Researcher: The target is a xylose isomerase-like TIM barrel domain-containing protein from the Terrabacteria group.

Target sequence: MIEYGRSIRWFNDYRDEIEFSSLNKFTFMQIWFMKGDLILDKVPYPKEEYVLNSNFPVIIHAVYDIDDYDKYNDELLRILKVLNHKEVIIHPVCESAPVNSKTIYTFADNIYKTNQLLKANNIKLYIENNSVIDKVNYKASDLKIVFDKNPEVELLLDIAHIDDYDHLQSILEVKFPKCIHIADKRFSEEHEHLPLGQGELDFELIFKKYLKGYEGKIIFEVVDEDEKIIKSKSIIEKIFEDK

Starting minibinder sequence: SLKMKKKILEAFRDILEFYFGDKPDFDVDYDNISDEDYKKVLKSFKSRFIEKYGKSTYNFLNL

Computed backbone of the complex, before any changes:
Amino acid sequence: MIEYGRSIRWFNDYRDEIEFSSLNKFTFMQIWFMKGDLILDKVPYPKEEYVLNSNFPVIIHAVYDIDDYDKYNDELLRILKVLNHKEVIIHPVCESAPVNSKTIYTFADNIYKTNQLLKANNIKLYIENNSVIDKVNYKASDLKIVFDKNPEVELLLDIAHIDDYDHLQSILEVKFPKCIHIADKRFSEEHEHLPLGQGELDFELIFKKYLKGYEGKIIFEVVDEDEKIIKSKSIIEKIFEDK
Amino acid sequence: SLKMKKKILEAFRDILEFYFGDKPDFDVDYDNISDEDYKKVLKSFKSRFIEKYGKSTYNFLNL
Repeated sequence: MIEYGRSIRWFNDYRDEIEFSSLNKFTFMQIWFMKGDLILDKVPYPKEEYVLNSNFPVIIHAVYDIDDYDKYNDELLRILKVLNHKEVIIHPVCESAPVNSKTIYTFADNIYKTNQLLKANNIKLYIENNSVIDKVNYKASDLKIVFDKNPEVELLLDIAHIDDYDHLQSILEVKFPKCIHIADKRFSEEHEHLPLGQGELDFELIFKKYLKGYEGKIIFEVVDEDEKIIKSKSIIEKIFEDK
Repeated sequence: SLKMKKKILEAFRDILEFYFGDKPDFDVDYDNISDEDYKKVLKSFKSRFIEKYGKSTYNFLNL
């Protein structure tokens, strides 16, 4: 069973985004949380109450630098409780220091503390893998450190963050994902999120070989015109319809 | 499209003004912005955002 969602175009009217998503059979949207706030243009405060009252399902996608856990976990939890959410995505970054074994262990400890807080409130945590441009949670050996300390935490796999299919395989040997970010990329680019069909990823190979048997959420991170988002979804739907 | 470009620029301006106290002053008609002026304004907004939050955080906005 696949549940299809998409990243909101944060610059559009929120109700227009709901209408687009509903019309095109997306059953939820993804909303960014950065530095204590939901990234939505022209939504009145408190934004989480506006989102709640819209009655369209969302998932929160938090971007955390290494120092943000202590600063913003309480606000994130407060928002999740208002929304009555049972899951959240954290995308780790590290801009303030080089990534090394100390930084990786600090990240693993931050995730542990965060997961204890979220678990106490019946909230499942997904942690996203990175591309090479932000090396926290990028290498499979580093993911292994994080998930060994945090076996209850789930992987969100961003398919567009892989260097190649060997990198993908190495990540999957650490943890099989329960949630997916999907976009296309060119292998010459370190970090890229294109509409599906405009890059070089072989999604049939990915889902039929590497992610064989995948069930869960697929979240389109395609921030582009309507027709490109619709086409991206149709490409993936055909893969799952045929098998 | 011109409509999408306008919305992107207005949203970045709102973010920079509201959250960071920045007031970028571009004398540009967003309703009729040229491709050249769009790229110039967007580059300026990107640079300000990256200065405050880092490149990785900017990349997550998927622009």

Modeller: All structures and outcomes here come from computation rather than measurement.

Researcher: The first mutant is R13Q/F60H. The binder's Arg13 has no steady target contact, while its loop residue Phe60 rests against the target's Trp32, Val63, His91 and Val93. What happens?

Modeller: The pair is predicted to be advantageous and becomes the baseline, the design that further mutations build on. His60 keeps the packing against target His91, hydrogen-bonds to His91 and Asp134, and makes a backbone hydrogen bond to Trp32. Gln13 makes no steady contact, so histidine's fit to this partly polar pocket is the likelier explanation, though neither mutation is isolated.

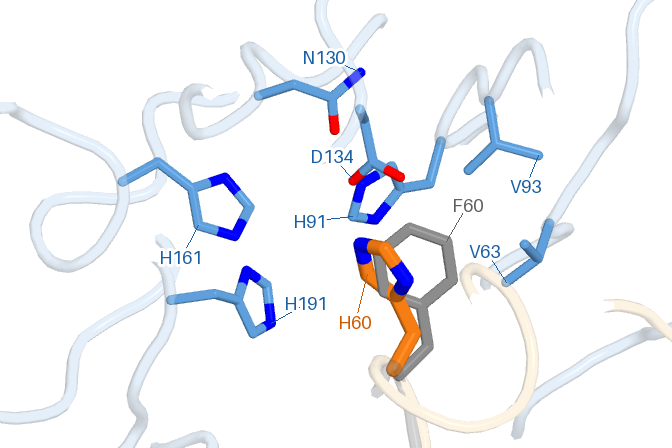
F60H is shown with target residues including Val63, His91 and Asp134, with the old side chain gray, the new one orange and the target's residues blue. The close-ups each come from a single predicted structure, whose polar contacts are dashed; the text counts only contacts that most of the models share.

Researcher: What about K52H? The binder's Lys52, in helix 2, only grazes target Lys35.

Modeller: It is predicted to be tolerated, with no real change, so the baseline stays. His52 has no steady contact, suggesting that this position contributes little directly.

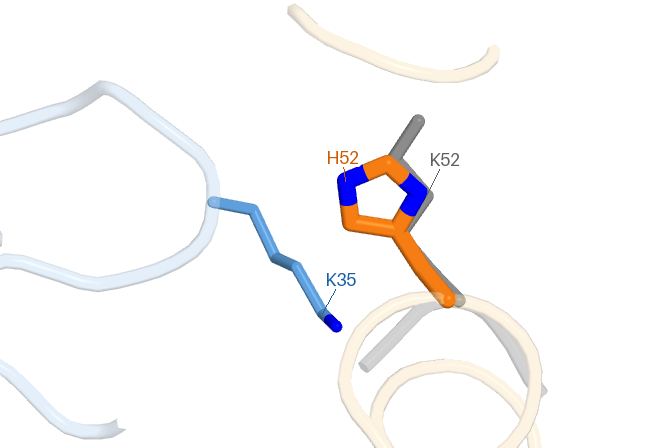
K52H is shown beside target Lys35.

Researcher: Next is M4N/F12M/S56R. In binder helix 1, Met4 lies against target Phe11, Asp224 and Glu225, and Phe12 against target Trp10. Ser56, in helix 3, meets target Val93, with a hydrogen bond to Asp134 and a backbone one to Glu95.

Modeller: This mutant is predicted to be severely damaging and is dropped. The binder can no longer be placed reliably on the target. Lost hydrophobic packing or crowding by the long arginine could be responsible, but the effects cannot be separated.

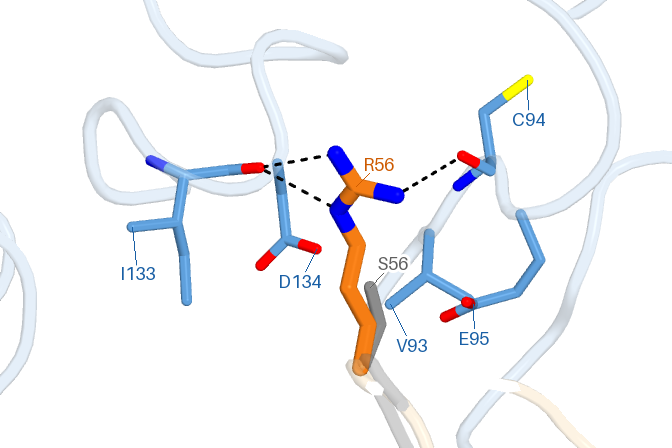
S56R is shown with target Val93, Glu95, Ile133 and Asp134.

Researcher: How does A11H fare? Ala11, in binder helix 1, nestles against target Trp10, Phe11 and Asp41.

Modeller: The prediction is that it is damaging, so alanine stays. His11 keeps those neighbours and hydrogen-bonds to Asp41, but binder Asp14 loses its packing on target Asp41, binder Ile15 leaves target Trp10, and binder His60 loses its backbone bond to target Trp32. The larger ring probably disturbs how the helix sits.

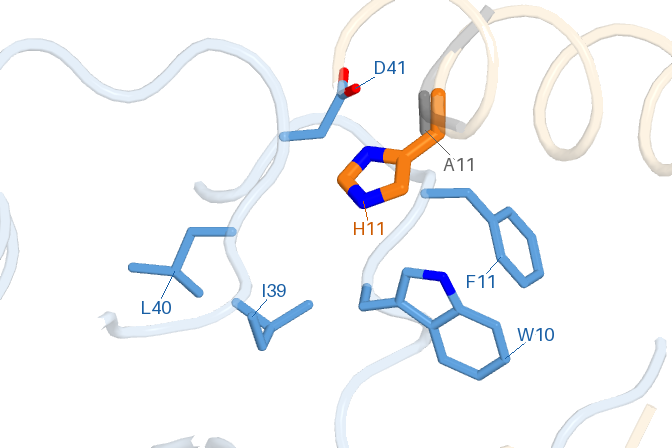
A11H is shown among target Trp10, Phe11 and Asp41.

Researcher: And D14E? The binder's Asp14, in helix 1, forms a salt bridge with target Lys42 and presses against target Asp41 despite their like charges.

Modeller: This mutation is predicted to be damaging and is not kept. Glu14 retains the salt bridge and the nearby like charge but loses the packing. Its extra length may spoil a close fit without relieving the repulsion.

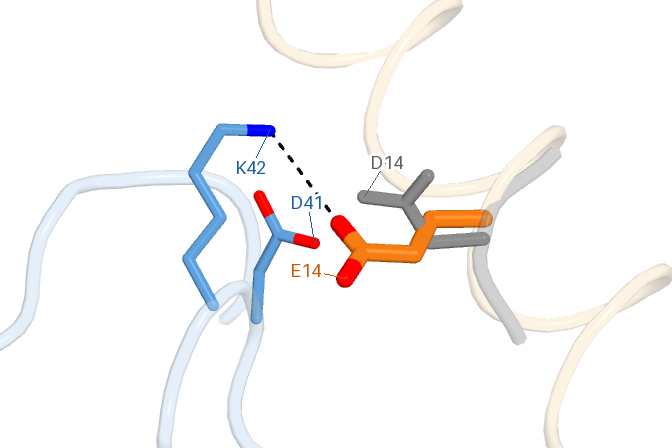
D14E is shown with target Asp41 and Lys42.

Researcher: Consider K7N/L63I. Lys7, in binder helix 1, brushes target Phe11 and Asn12, and the binder's terminal Leu63 leans on target Trp10.

Modeller: Together they are predicted to be advantageous, and both enter the baseline. Asn7 packs against target Phe11 and hydrogen-bonds to Asn12, while Ile63 reaches both Trp10 and Phe11. Binder Glu10 also gains a salt bridge to target Lys42. Fuller coverage of the aromatic patch plausibly helps, through either mutation or both.

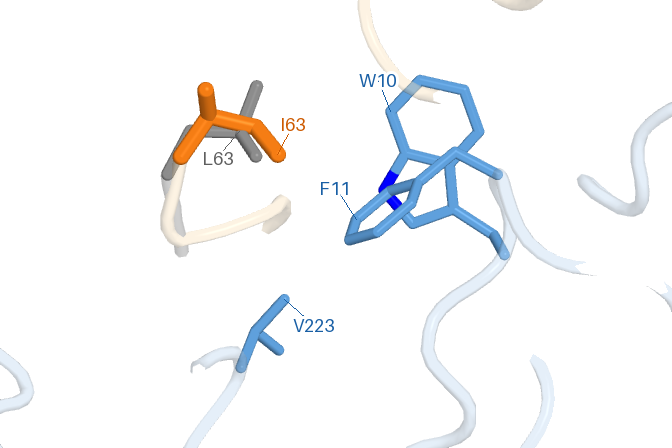
L63I is shown with target Trp10, Phe11 and Val223.

Researcher: What does Y58N do? Tyr58, in binder helix 3, has no lasting contact with the target.

Modeller: It is predicted to be neutral, and the baseline is unchanged. Asn58 makes no steady contact either. Binder Asn59 gains packing on target Ile133, while binder Glu10 loses its salt bridge and Ser56 a hydrogen bond to target Glu95, apparently with little net effect.

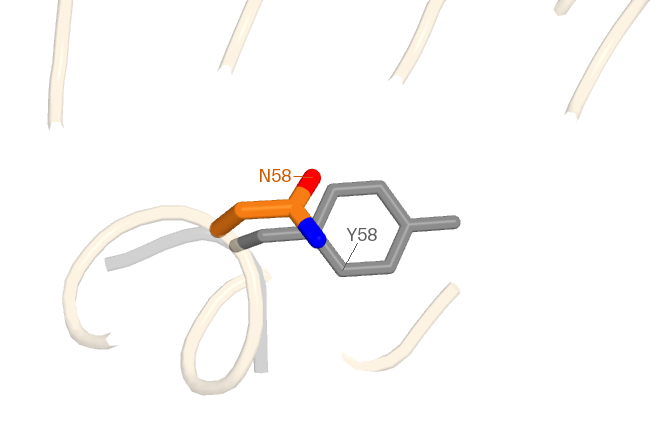
Y58N is shown with no target residue close enough to draw.

Researcher: Now F12Y/K55H/H60M. Binder Phe12 contacts target Trp10, binder Lys55 has a backbone hydrogen bond to target Glu95, and binder His60 packs and hydrogen-bonds with target His91.

Modeller: The trio is predicted to be tolerated, without a gain, and is not adopted. Tyr12 and His55 preserve the old contacts. Met60 gives up the His91 hydrogen bond but packs against target Val63 and His91, with a backbone bond to Trp32. The pocket therefore seems to accept more than one chemistry.

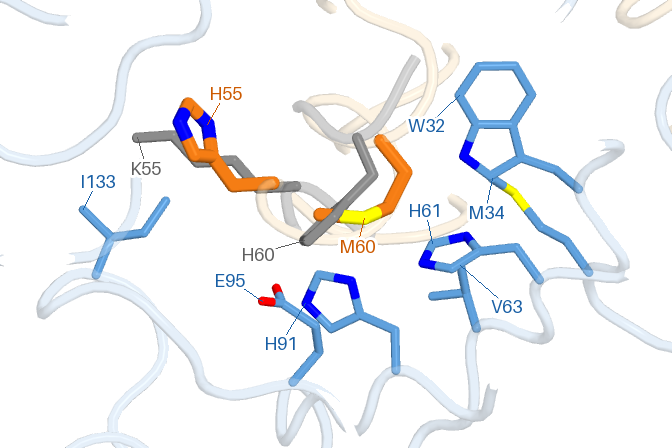
H60M and K55H are shown with target Trp32, Val63, His91 and Glu95.

Researcher: What of S1A/E10A? The binder's Ser1 makes a backbone hydrogen bond to target Glu225, and its Glu10 pairs with target Lys42.

Modeller: That combination is predicted to be damaging and is set aside. Ala1 keeps the backbone bond, while Ala10 hardly reaches Lys42. The lost salt bridge is a candidate cause, but it also disappears with Y58N at no apparent cost, so the contacts do not settle this.

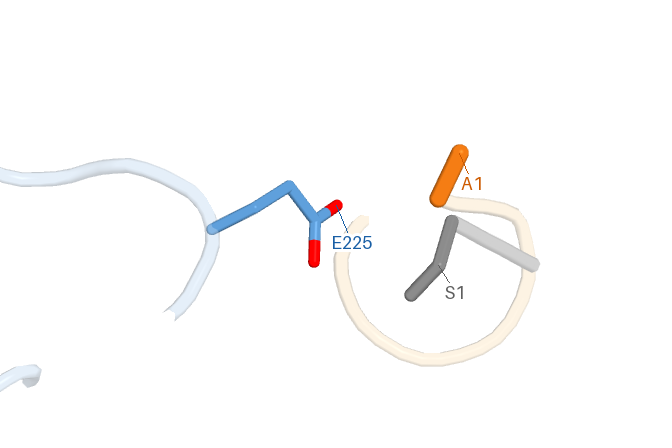
S1A is shown beside target Glu225.

Researcher: Take I8S/I15V/N59L. In binder helix 1, Ile8 sits on target Phe11 and Ile15 on target Trp10. Asn59, in helix 3, skims target Ile133 and His191.

Modeller: The baseline stays, as this mutant is predicted to be damaging. Val15 still meets Trp10 and Leu59 packs against Ile133, but Ser8 scarcely touches Phe11. Binder Ile63 also loses Phe11, and binder Phe18 loses target Tyr45. Uncovering these aromatic rings may outweigh the contacts gained.

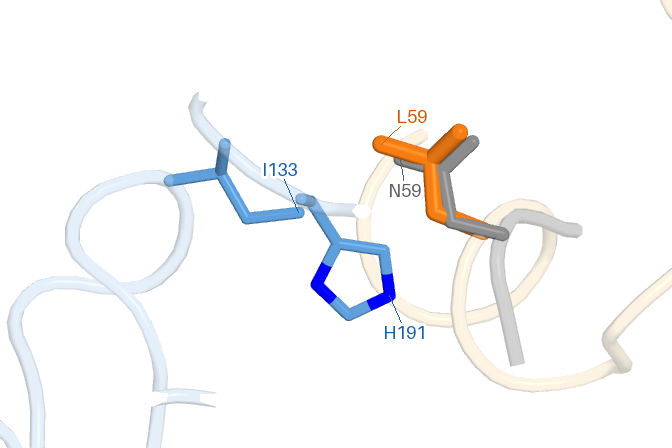
N59L is shown with target Ile133 and His191.

Researcher: How about Y19K/Y58N/N62G? Tyr19, in binder helix 1, hydrogen-bonds to target Asp37. The binder's Tyr58 has no steady partner, and its loop residue Asn62 lies against target His193 and Val223.

Modeller: These are predicted to be advantageous, and all three carry forward. Lys19 packs against Asp37, Gly62 only grazes Val223, and binder Glu10 loses its salt bridge. Y58N alone is neutral, which points toward the other two. Lysine may suit the acidic Asp37, or glycine may let the tail settle more easily.

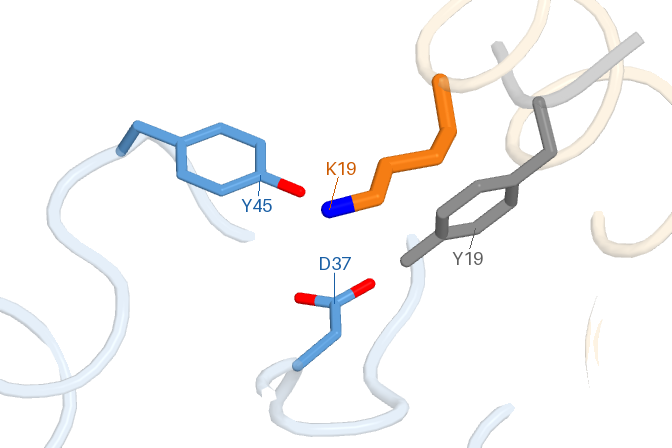
Y19K is shown with target Asp37 and Tyr45.

Researcher: Next comes D25E/K52H. Neither the binder's loop residue Asp25 nor its Lys52 steadily contacts the target in this baseline.

Modeller: The pair is predicted to be tolerated, making no appreciable difference, and is not kept. Neither new side chain finds a steady partner.

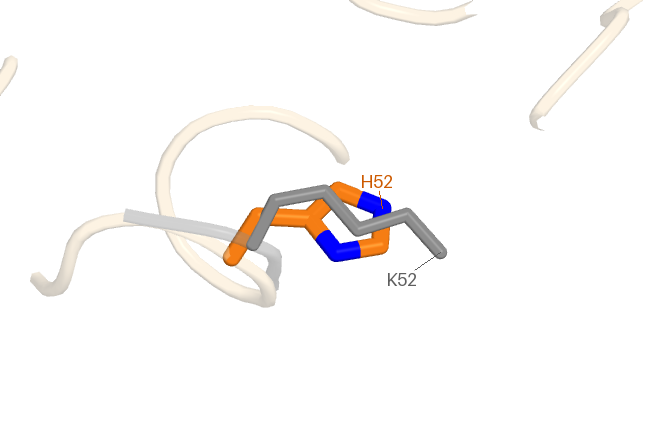
K52H is shown with no target residue within drawing distance.

Researcher: And D22E/D25E/K52H? Asp22, also in a binder loop, lacks steady target contact like the other two.

Modeller: This set is predicted to be advantageous and becomes the baseline. Neither glutamate engages the target, His52 brushes target Lys35, and binder Thr57 loses its packing on target Met34. Comparison with the previous mutant points to D22E, at least in this combination, but the contacts do not explain the gain.

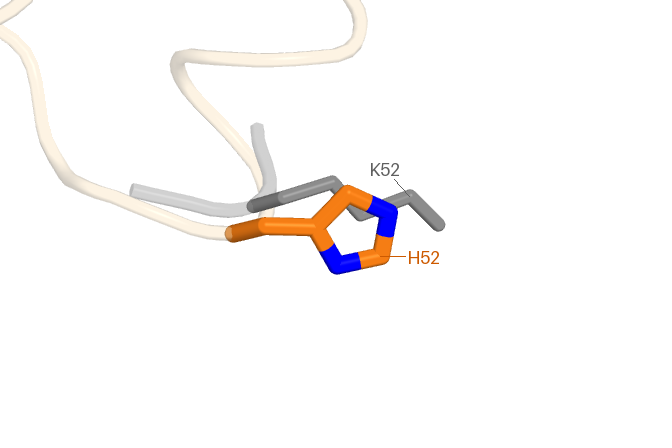
K52H is shown without any nearby target residue.

Researcher: What happens with I8A/H52L/S56E? Binder Ile8 rests on target Phe11, and binder His52 grazes target Lys35. Binder Ser56 packs against target Val93 and holds Glu95 through backbone and side-chain hydrogen bonds.

Modeller: Predicted to be damaging, this mutant is discarded. Ala8 and Leu52 keep their neighbours. Glu56 keeps the backbone bond but replaces serine's other hydrogen bond with a negative charge beside Glu95. Binder His60 also loses target Val63, and binder Ile63 loses target Phe11. Repulsion is a plausible cause, though the smaller side chain at position 8 may contribute.

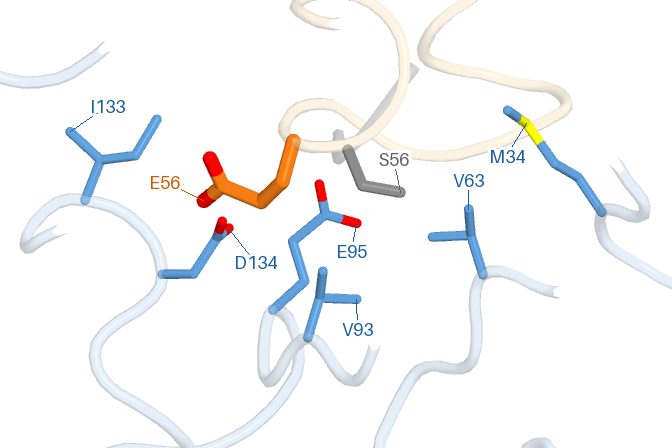
S56E is shown with target Val93, Glu95, Ile133 and Asp134.

Researcher: What about F45L? Phe45, in binder helix 2, has no steady target contact.

Modeller: Leucine is predicted to be advantageous here and joins the baseline. It has no steady target contact either, so the interface offers no explanation. A change in the binder's own packing is one possibility.

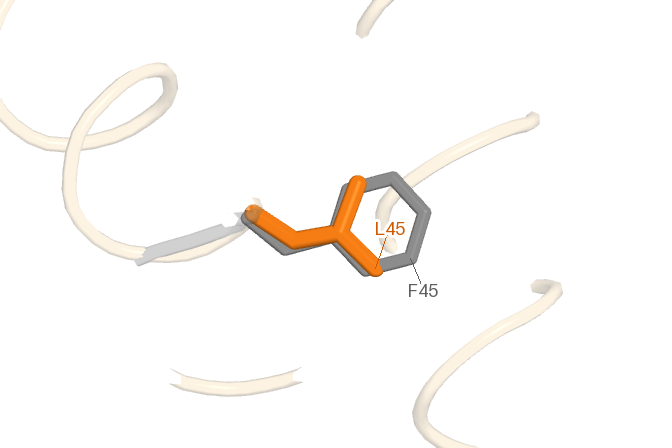
F45L is shown with no target residue near enough to include.

Researcher: And K55R? Lys55, in binder helix 3, makes a backbone hydrogen bond to target Glu95.

Modeller: The swap is predicted to be tolerated but no better, so lysine stays. Arg55 keeps that bond, packs against Glu95 and adds a hydrogen bond to its backbone. Lysine, histidine and arginine all preserve the original bond, suggesting that the side chain is secondary here.

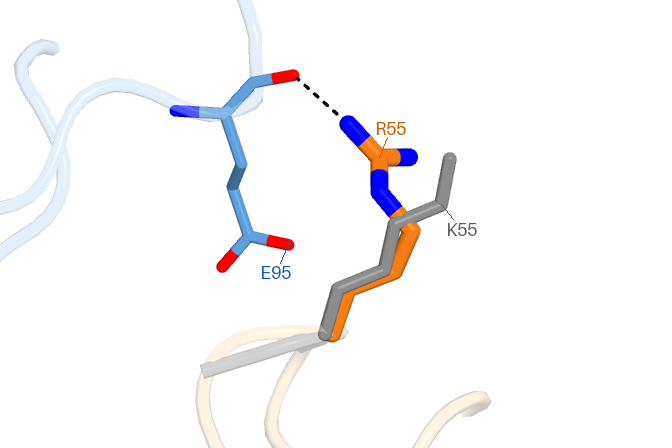
K55R is shown beside target Glu95.

Researcher: Which design is best overall?

Modeller: It carries K7N/R13Q/Y19K/D22E/D25E/F45L/K52H/Y58N/F60H/N62G/L63I. Together these are predicted to be strongly advantageous over the start, with a confidently modelled interface.

Final sequence: SLKMKKNILEAFQDILEFKFGEKPEFDVDYDNISDEDYKKVLKSLKSRFIEHYGKSTNNHLGI

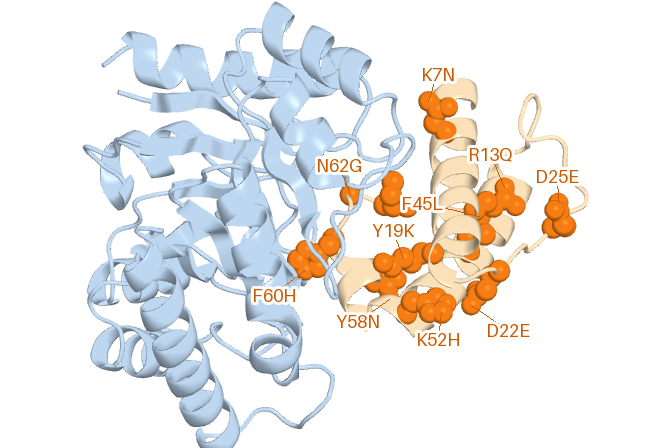
The final complex is shown with the target pale blue, the binder pale orange and side chains that differ from the start as orange spheres.

Researcher: What does this target want from a binder?

Modeller: The predictions favor hydrophobic cover for the target's Trp10 and Phe11, supplied by binder Met4, Ile8, Phe12, Ile15, Leu61 and Ile63 around a small Ala11. In the pocket formed by target Trp32, Val63 and His91, they favor binder His60, which both packs and hydrogen-bonds, although methionine appears acceptable. The binder's aromatic Phe18 covers target Tyr45, and its Tyr53 lies over target Met34, Lys35 and Ile39.

Around this packing, the favored design pairs binder Ser1 with target Glu225, Asn7 with target Asn12, a positive Lys19 with target Asp37, and a small, polar Ser56 with target Glu95.

The predictions argue against bulk at binder position 11 and against lengthening Asp14. Less certainly, because those mutations come in groups, they discourage shrinking binder Ile8 or placing a long, charged side chain at position 56. They also favor some changes away from the interface, such as F45L, so contacts alone are an incomplete guide.